Tuning a nanobody against a bacterial reductase

The target is NADPH-dependent 7-cyano-7-deazaguanine reductase from Wolinella succinogenes, and the binder is a 116-residue nanobody. All structures and binding effects here come from building and evaluating computer models, not from measurement.

Target sequence: MRYGEMEVKNFNPEEIEVWPNRNDRHYTIKITLPEFSCLCPRSGYPDYATVYIEYVPSSLVVELKAIKLYINSFRDRHVSHEDSANEIYDLLYKKLSPKELYLKMDFNPRGNVHTIIEIDSKKN

Starting design: QLQLVESGGGLVQAGGSMRLSCAASGSISDEMMGWHRQAPGKQRELVAAILGGGTYYDDSVKGRFTISRDNTKNTVYLQMNSLKVEDTAVYYCARSLYGINRWDYWGQGTQVTVSS

Backbone model:
Amino acid sequence: MRYGEMEVKNFNPEEIEVWPNRNDRHYTIKITLPEFSCLCPRSGYPDYATVYIEYVPSSLVVELKAIKLYINSFRDRHVSHEDSANEIYDLLYKKLSPKELYLKMDFNPRGNVHTIIEIDSKKN
Amino acid sequence: QLQLVESGGGLVQAGGSMRLSCAASGSISDEMMGWHRQAPGKQRELVAAILGGGTYYDDSVKGRFTISRDNTKNTVYLQMNSLKVEDTAVYYCARSLYGINRWDYWGQGTQVTVSS
Repeated sequence: MRYGEMEVKNFNPEEIEVWPNRNDRHYTIKITLPEFSCLCPRSGYPDYATVYIEYVPSSLVVELKAIKLYINSFRDRHVSHEDSANEIYDLLYKKLSPKELYLKMDFNPRGNVHTIIEIDSKKN
Repeated sequence: QLQLVESGGGLVQAGGSMRLSCAASGSISDEMMGWHRQAPGKQRELVAAILGGGTYYDDSVKGRFTISRDNTKNTVYLQMNSLKVEDTAVYYCARSLYGINRWDYWGQGTQVTVSS
């Protein structure tokens, strides 16, 4: 059995493991996940990206394995670049209630197109 | 087996205060503990959680409720101030090994009724 494959298939985003923040100072958590993939809704071909997450926690922090499993759960999903980014942002914002949240998805070039999606709570 | 026993519930007037206690049968140091409530006809919902010095509160209770614990007594508390009729519910003490979105040990619950 390949490591992590069973946990990805059984992952429930609504049960993402988050914990009380035990620190009362201001700080930024920066997470890079270089192995995001999903399937193109039109062609079915895989799309690959690096996901950058930066947040300033309020009361909650996300467990690192949980965020990895969540990101990897998109592997067999048929979803556009824009929709995957917005879905990830919305879930993280809902589950963390952070002071600040920034998401960047840097999709590998495909067909001479390079797509970068950025969503920043400070610009809303 | 971990056992959780709540106490301190009862009837209170709106605007009043009440303190709930949850006695654990074993050590709860370094474990996430929390309080949930279930109002009539509603789903059970997380009210507050504590892990070490970190706390979390539902928006509906922020500034009014305080979760705390005494590790020497293996007890978790919920201080409830400025109570409202909508706080009426059965309050459950719980423990989680999986973060605030999944709870695995539950007490029997204690009724809190807030009258107008």

Residues are numbered sequentially along each chain, not by an antibody scheme. Initially, the binder's Met32 (CDR1) and Leu51 (CDR2) rest against target Trp19 and Pro20, while its Tyr56 meets target Leu60. In CDR3, Ile100 and Asn101 hydrogen-bond to the target backbone at Val18 and Ile16, respectively. Each round mutates the reference, meaning the best binder so far.

Problem 1. Leu51 touches target Trp19, Pro20 and Arg22, and Asn101 touches target Glu15 and Ile16. What do L51W and N101H do together?

Solution. The calculation strongly disfavors them and finds no reliable binding pose. Either ring may crowd its site, but their effects cannot be separated.

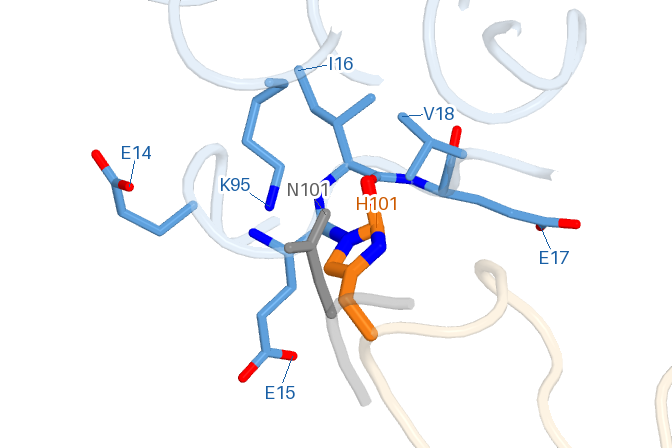
N101H beside target Glu14 to Val18 and Lys95, with the old side chain gray, the new one orange and target residues blue. Here and below, any dashes link polar atoms that lie close in one sampled model; the text goes by what most predictions agree on, which may be fewer bonds.

Problem 2. Tyr98 in CDR3 grazes target Glu17 and Trp19. How does Y98D fare?

Solution. It is heavily disfavored, and the binder's placement becomes uncertain. Repulsion between the new carboxylate and target Glu17 is a plausible cause.

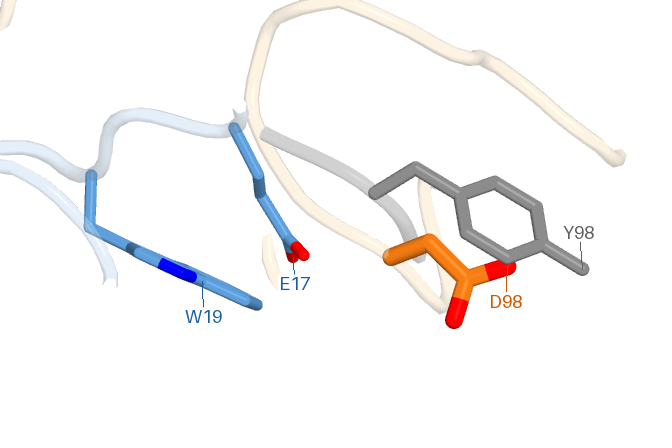
Y98D with target Glu17 and Trp19.

Problem 3. Gly54 in CDR2 skims target Pro20, Asn21 and Arg22, and Arg102 in CDR3 skims target Glu15. What follows from G54S with R102H?

Solution. The pair is strongly disfavored, yielding no convincing complex. The loop may need glycine's flexibility, or the lost positive charge may matter.

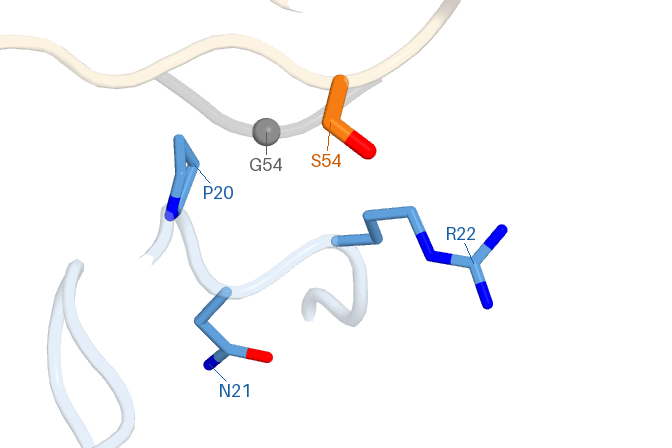
G54S with target Pro20, Asn21 and Arg22.

Problem 4. Gly52 in CDR2 lies just within reach of target Arg22. What does G52D do?

Solution. The calculation is indifferent, so the reference stays. Asp52 forms a salt bridge with target Arg22 and CDR3 gains contacts, but binder Leu51 loses its packing against that arginine, perhaps cancelling the benefit.

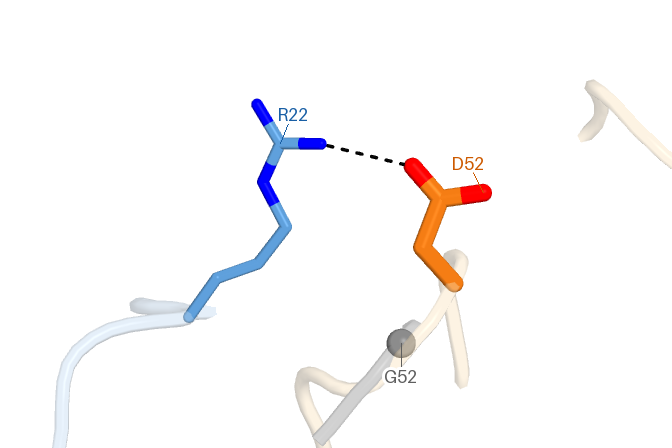
G52D with target Arg22.

Problem 5. Asp30 in CDR1 has no persistent target contact. Does D30W matter?

Solution. It is disfavored. The tryptophan finds no steady partner either, and binder Leu51 loses contact with target Arg22, suggesting an indirect disturbance.

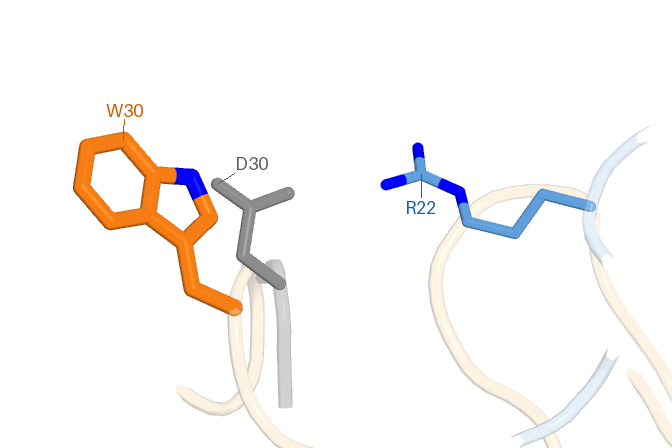
D30W with target Arg22.

Problem 6. Leu51 covers target Trp19, Pro20 and Arg22, while Arg102 brushes target Glu15. How do L51I and R102H fare?

Solution. They are strongly disfavored, with no dependable pose. Isoleucine's branching near the backbone may fit poorly, though R102H, shared with round 3, could also be responsible.

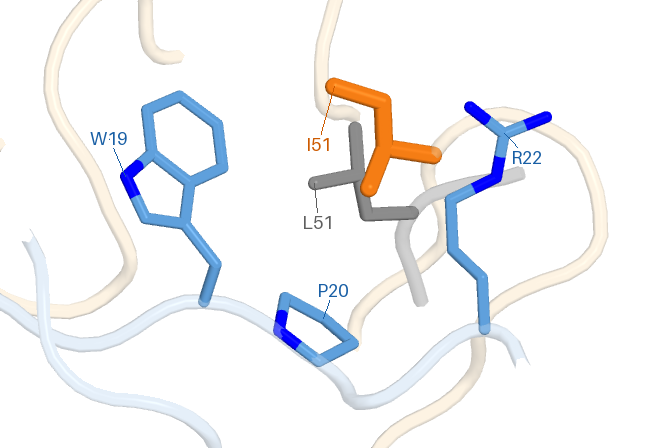
L51I with target Trp19, Pro20 and Arg22.

Problem 7. Asp30 lacks a steady partner, and Tyr98 lightly touches target Glu17 and Trp19. What about D30Y with Y98K?

Solution. The pair is neither favored nor disfavored and is not kept. Both positions touch as little as before, while binder Arg102 gains a salt bridge to target Glu15 and binder Asn101 stops packing there. Position 98 seems to accept positive charge better than negative.

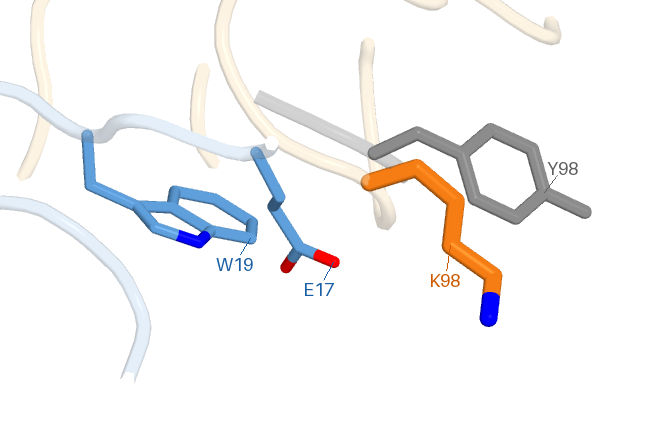
Y98K with target Glu17 and Trp19.

Problem 8. Leu97 and Tyr98 in CDR3 both graze target Glu17 and Trp19. What comes of L97K with Y98R?

Solution. The calculation favors this pair, which enters the reference. Lys97 brushes target Trp19, and Arg98 brushes target Glu17 and Trp19. At target Glu15, a salt bridge from binder Arg102 again replaces Asn101's packing, but that exchange brought no gain in round 7. Added positive charge near the target's glutamates is a likelier explanation, though neither mutation is isolated.

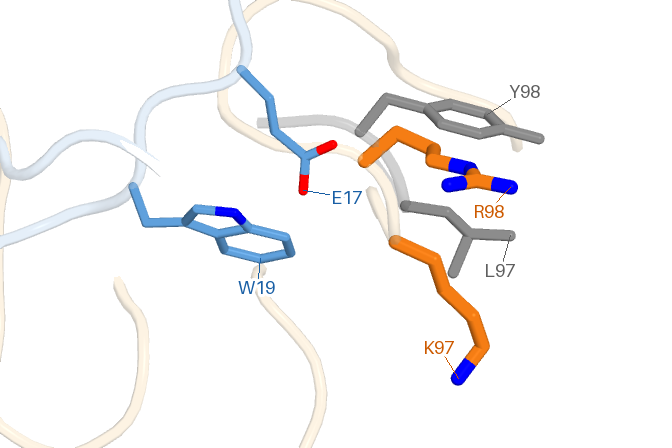
Y98R and L97K with target Glu17 and Trp19.

Problem 9. Met32 lies against target Trp19 and Pro20, and Asn101 bonds to the backbone of target Ile16. What do M32L and N101T do?

Solution. The prediction hardly moves, and the reference stays. Leu32 keeps methionine's contacts, while Thr101 packs against and hydrogen-bonds to target Glu17. Among other shifts, binder Asp30 gains a salt bridge to target Arg22 and binder Ile100 leaves target Leu60, so gains and losses may balance.

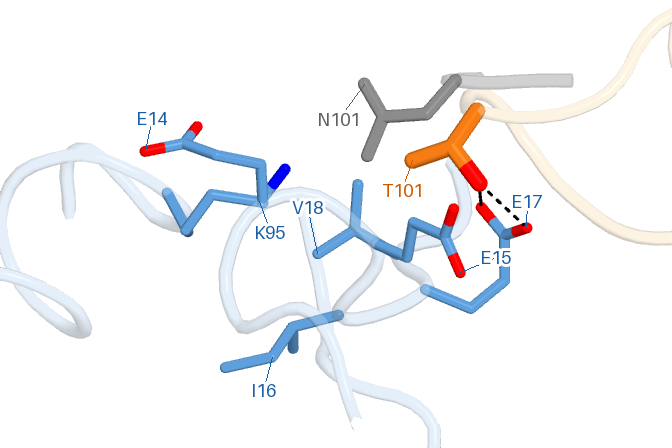
N101T with target Glu14 to Val18 and Lys95.

Problem 10. With Met32 still against target Trp19 and Pro20, what does M32L do alone?

Solution. It is favored and carried forward. Leucine touches the same residues, and binder Asn101 regains target Glu15 as Arg102's salt bridge goes. The less flexible leucine may fit the two rings better. By comparison, N101T appears to have cancelled this gain in round 9.

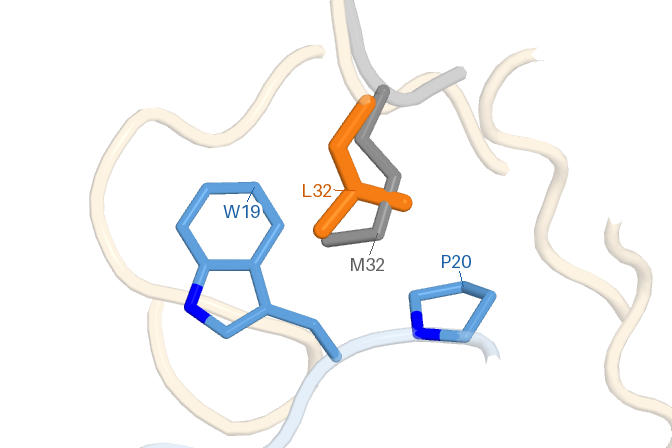
M32L with target Trp19 and Pro20.

Problem 11. Leu51 contacts target Trp19, Pro20 and Arg22, while Gly53 in CDR2 has no regular partner. How do L51Y and G53S fare?

Solution. Slightly favored by the calculation, both join the reference. Tyr51 keeps leucine's partners, and Ser53 hydrogen-bonds to the backbone of target Arg22. Either the broad aromatic face or the new bond could supply the small gain.

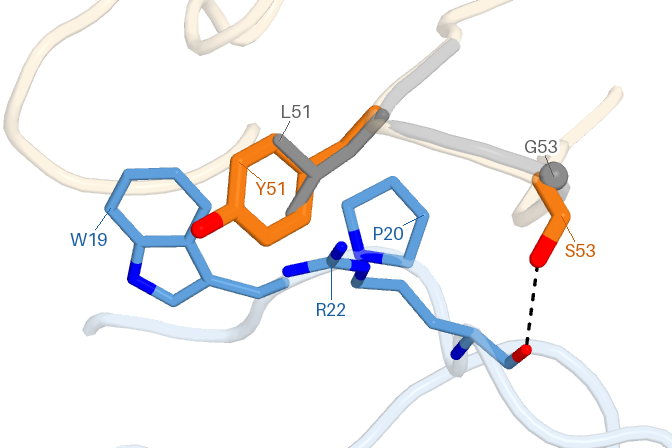
L51Y and G53S with target Trp19, Pro20 and Arg22.

Problem 12. Lys97 and Arg98 make glancing contact with target Glu17 and Trp19. What happens with K97Y and R98V?

Solution. The calculation strongly disfavors them. New hydrogen bonds appear, including a backbone bond between Val98 and target Trp19, but binder Ile100 loses target Leu60. That loss, or the removal of positive charge near an acidic stretch, probably outweighs them.

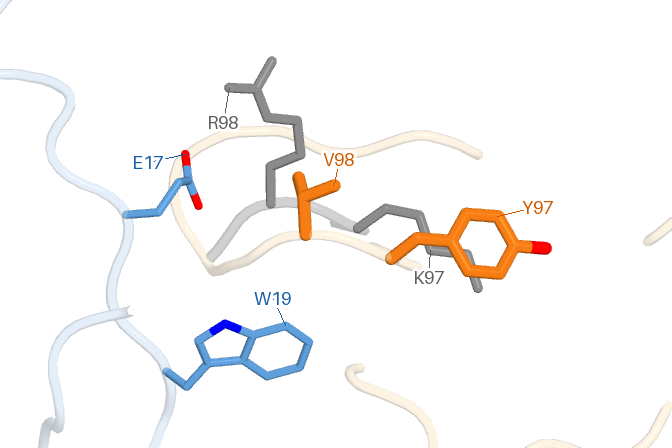
R98V and K97Y with target Glu17 and Trp19.

Problem 13. Ser53 bonds to the backbone of target Arg22, and Arg98 grazes target Glu17 and Trp19. What if S53G and R98Y restore the original residues?

Solution. The result is about level, and the reference stands. Gly53 loses the bond, while Tyr98 grazes the same partners. Unless the effects offset each other, neither Ser53 nor Arg98 is essential, hinting that Tyr51 and Lys97 mattered more in their rounds.

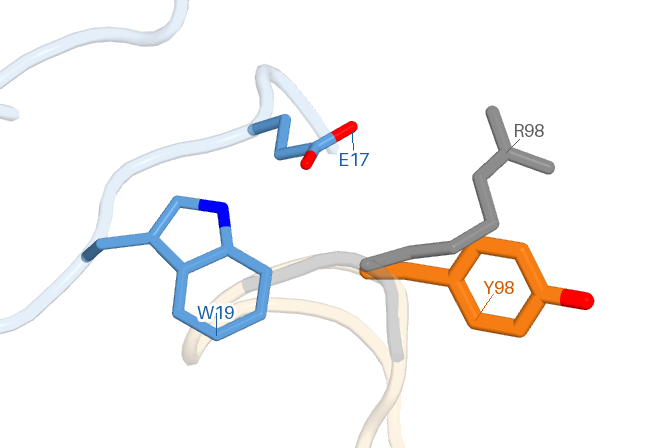
R98Y with target Glu17 and Trp19.

Problem 14. Tyr51 rests on target Trp19, Pro20 and Arg22, and Ser96 in CDR3 just reaches that tryptophan. How do Y51V and S96E fare?

Solution. They are heavily disfavored, and the model cannot place the binder reliably. Valine may be too short for the patch, or glutamate may be unwelcome near the target's acidic residues.

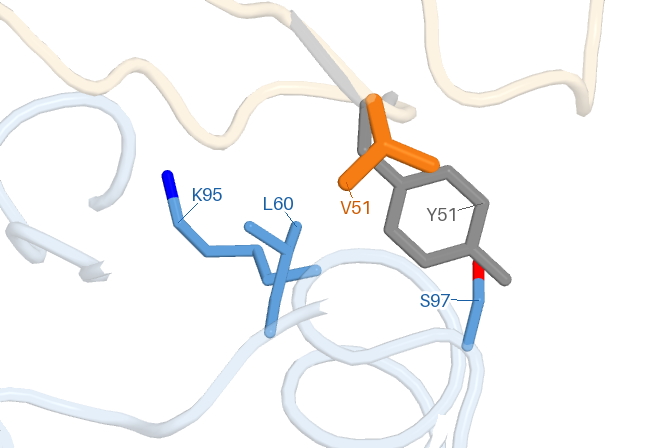
Y51V with target Leu60, Lys95 and Ser97, the old binder overlaid on the new pose.

Problem 15. Leu32 sits against target Trp19 and Pro20, and Lys97 skims target Glu17 and Trp19. What do L32V and K97M do?

Solution. This pair is strongly disfavored, leaving no trustworthy pose. Shorter reach at 32 or lost charge at 97 could each explain it.

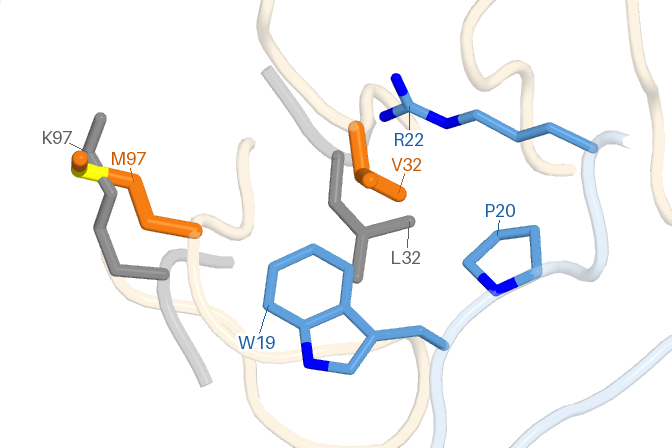
L32V and K97M with target Trp19, Pro20 and Arg22.

Problem 16. Leu32 and Tyr51 share target Trp19 and Pro20, with Tyr51 also reaching target Arg22. What follows from L32W with Y51D?

Solution. The calculation strongly disfavors the combination and settles on no clear arrangement. Tryptophan may overfill the site, while aspartate would put charge against nonpolar rings.

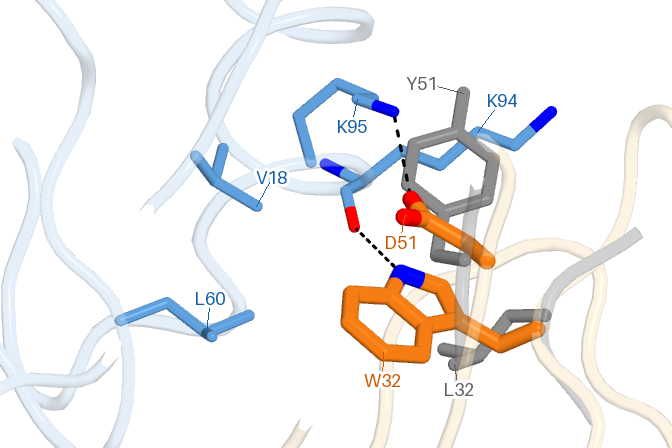
L32W and Y51D with target Val18, Leu60, Lys94 and Lys95, the old binder overlaid on the new pose.

Problem 17. Tyr51 covers target Trp19, Pro20 and Arg22, and Thr55 in CDR2 brushes target Pro20, Asn21 and Ser59. What about Y51Q with T55F?

Solution. There is no clear preference, so neither is kept. Gln51 holds the same partners and Phe55 remains peripheral. Binder Asp30 and Arg98 gain contacts with target Arg22 and Glu17, respectively, while binder Ile100 loses one with target Pro20. Position 51 may depend more on reach and shape than on aromaticity.

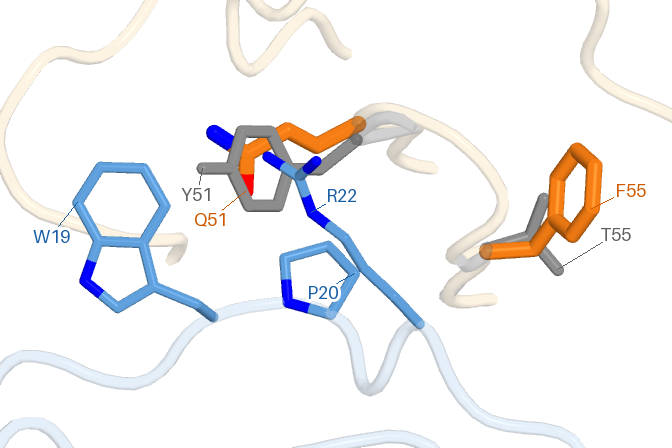
Y51Q and T55F with target Trp19, Pro20 and Arg22.

Problem 18. Ile100 pairs backbones with target Val18 and nestles among target Val18, Pro20 and Leu60. How does I100F fare?

Solution. It is strongly disfavored, and no credible pose emerges. The larger ring probably does not fit, which could also pull the backbones apart.

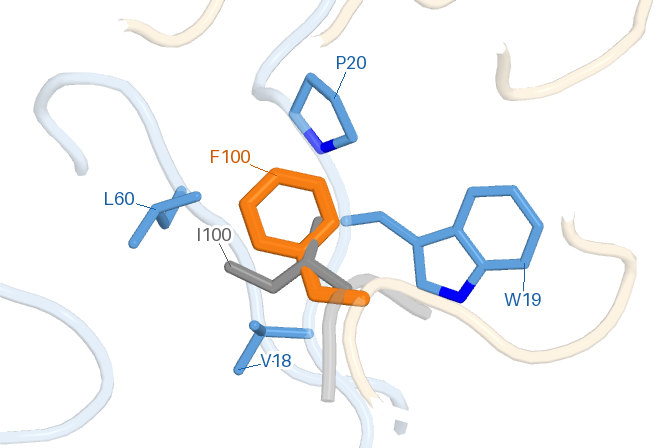
I100F with target Val18, Trp19, Pro20 and Leu60.

Problem 19. Ser53 bonds to the backbone of target Arg22, and Tyr56 in CDR2 leans on target Leu60. What do S53Y and Y56F do?

Solution. They are probably disfavored, and the reference stays. Phe56 retains its packing, but Tyr53 has no lasting contact, while other binder residues gain polar contacts with target Arg22 and Glu15. The contacts do not clearly explain this result, since losing Ser53 was tolerated in round 13.

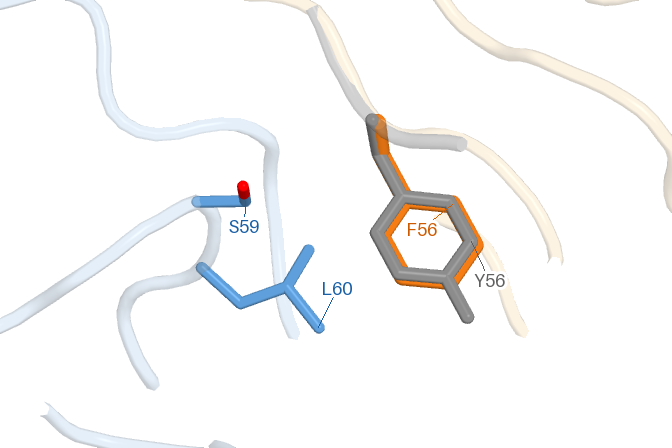
Y56F with target Ser59 and Leu60.

The best design is the reference from round 11, carrying M32L, L51Y, G53S, L97K and Y98R. The calculation strongly favors it over the start and models its interface with confidence.

Final design: QLQLVESGGGLVQAGGSMRLSCAASGSISDELMGWHRQAPGKQRELVAAIYGSGTYYDDSVKGRFTISRDNTKNTVYLQMNSLKVEDTAVYYCARSKRGINRWDYWGQGTQVTVSS

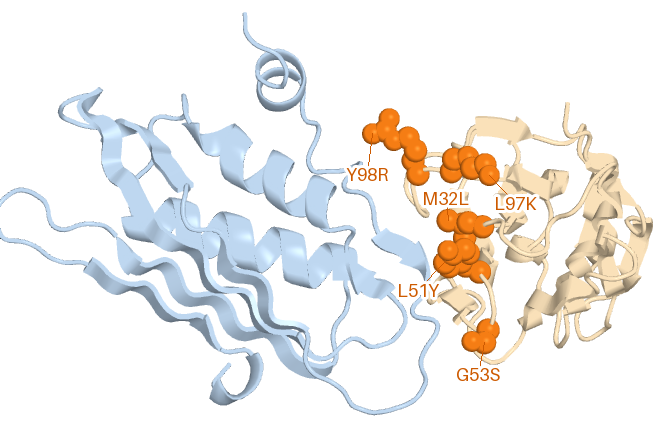
The final complex, with the target pale blue, the binder pale orange and side chains that differ from the start as orange spheres.

The predictions favor a binder that covers target Trp19 and Pro20 from positions 32 and 51. Leucine is preferred at 32. Tyrosine, leucine and glutamine all maintain the packing at 51, whereas tryptophan, isoleucine, valine and aspartate there appear only in strongly disfavored pairs, as do valine and tryptophan at 32. The favored designs also keep Ile100 and Asn101 bonded to the target backbone, and an aromatic residue at 56 against target Leu60. Serine at 53 seems optional.

Around binder positions 97 and 98, near target Glu17, the predictions lean toward positive charge. They argue against aspartate at 98, phenylalanine at 100 and tryptophan at 30, and they give little reward for new polar contacts that come at the expense of existing packing.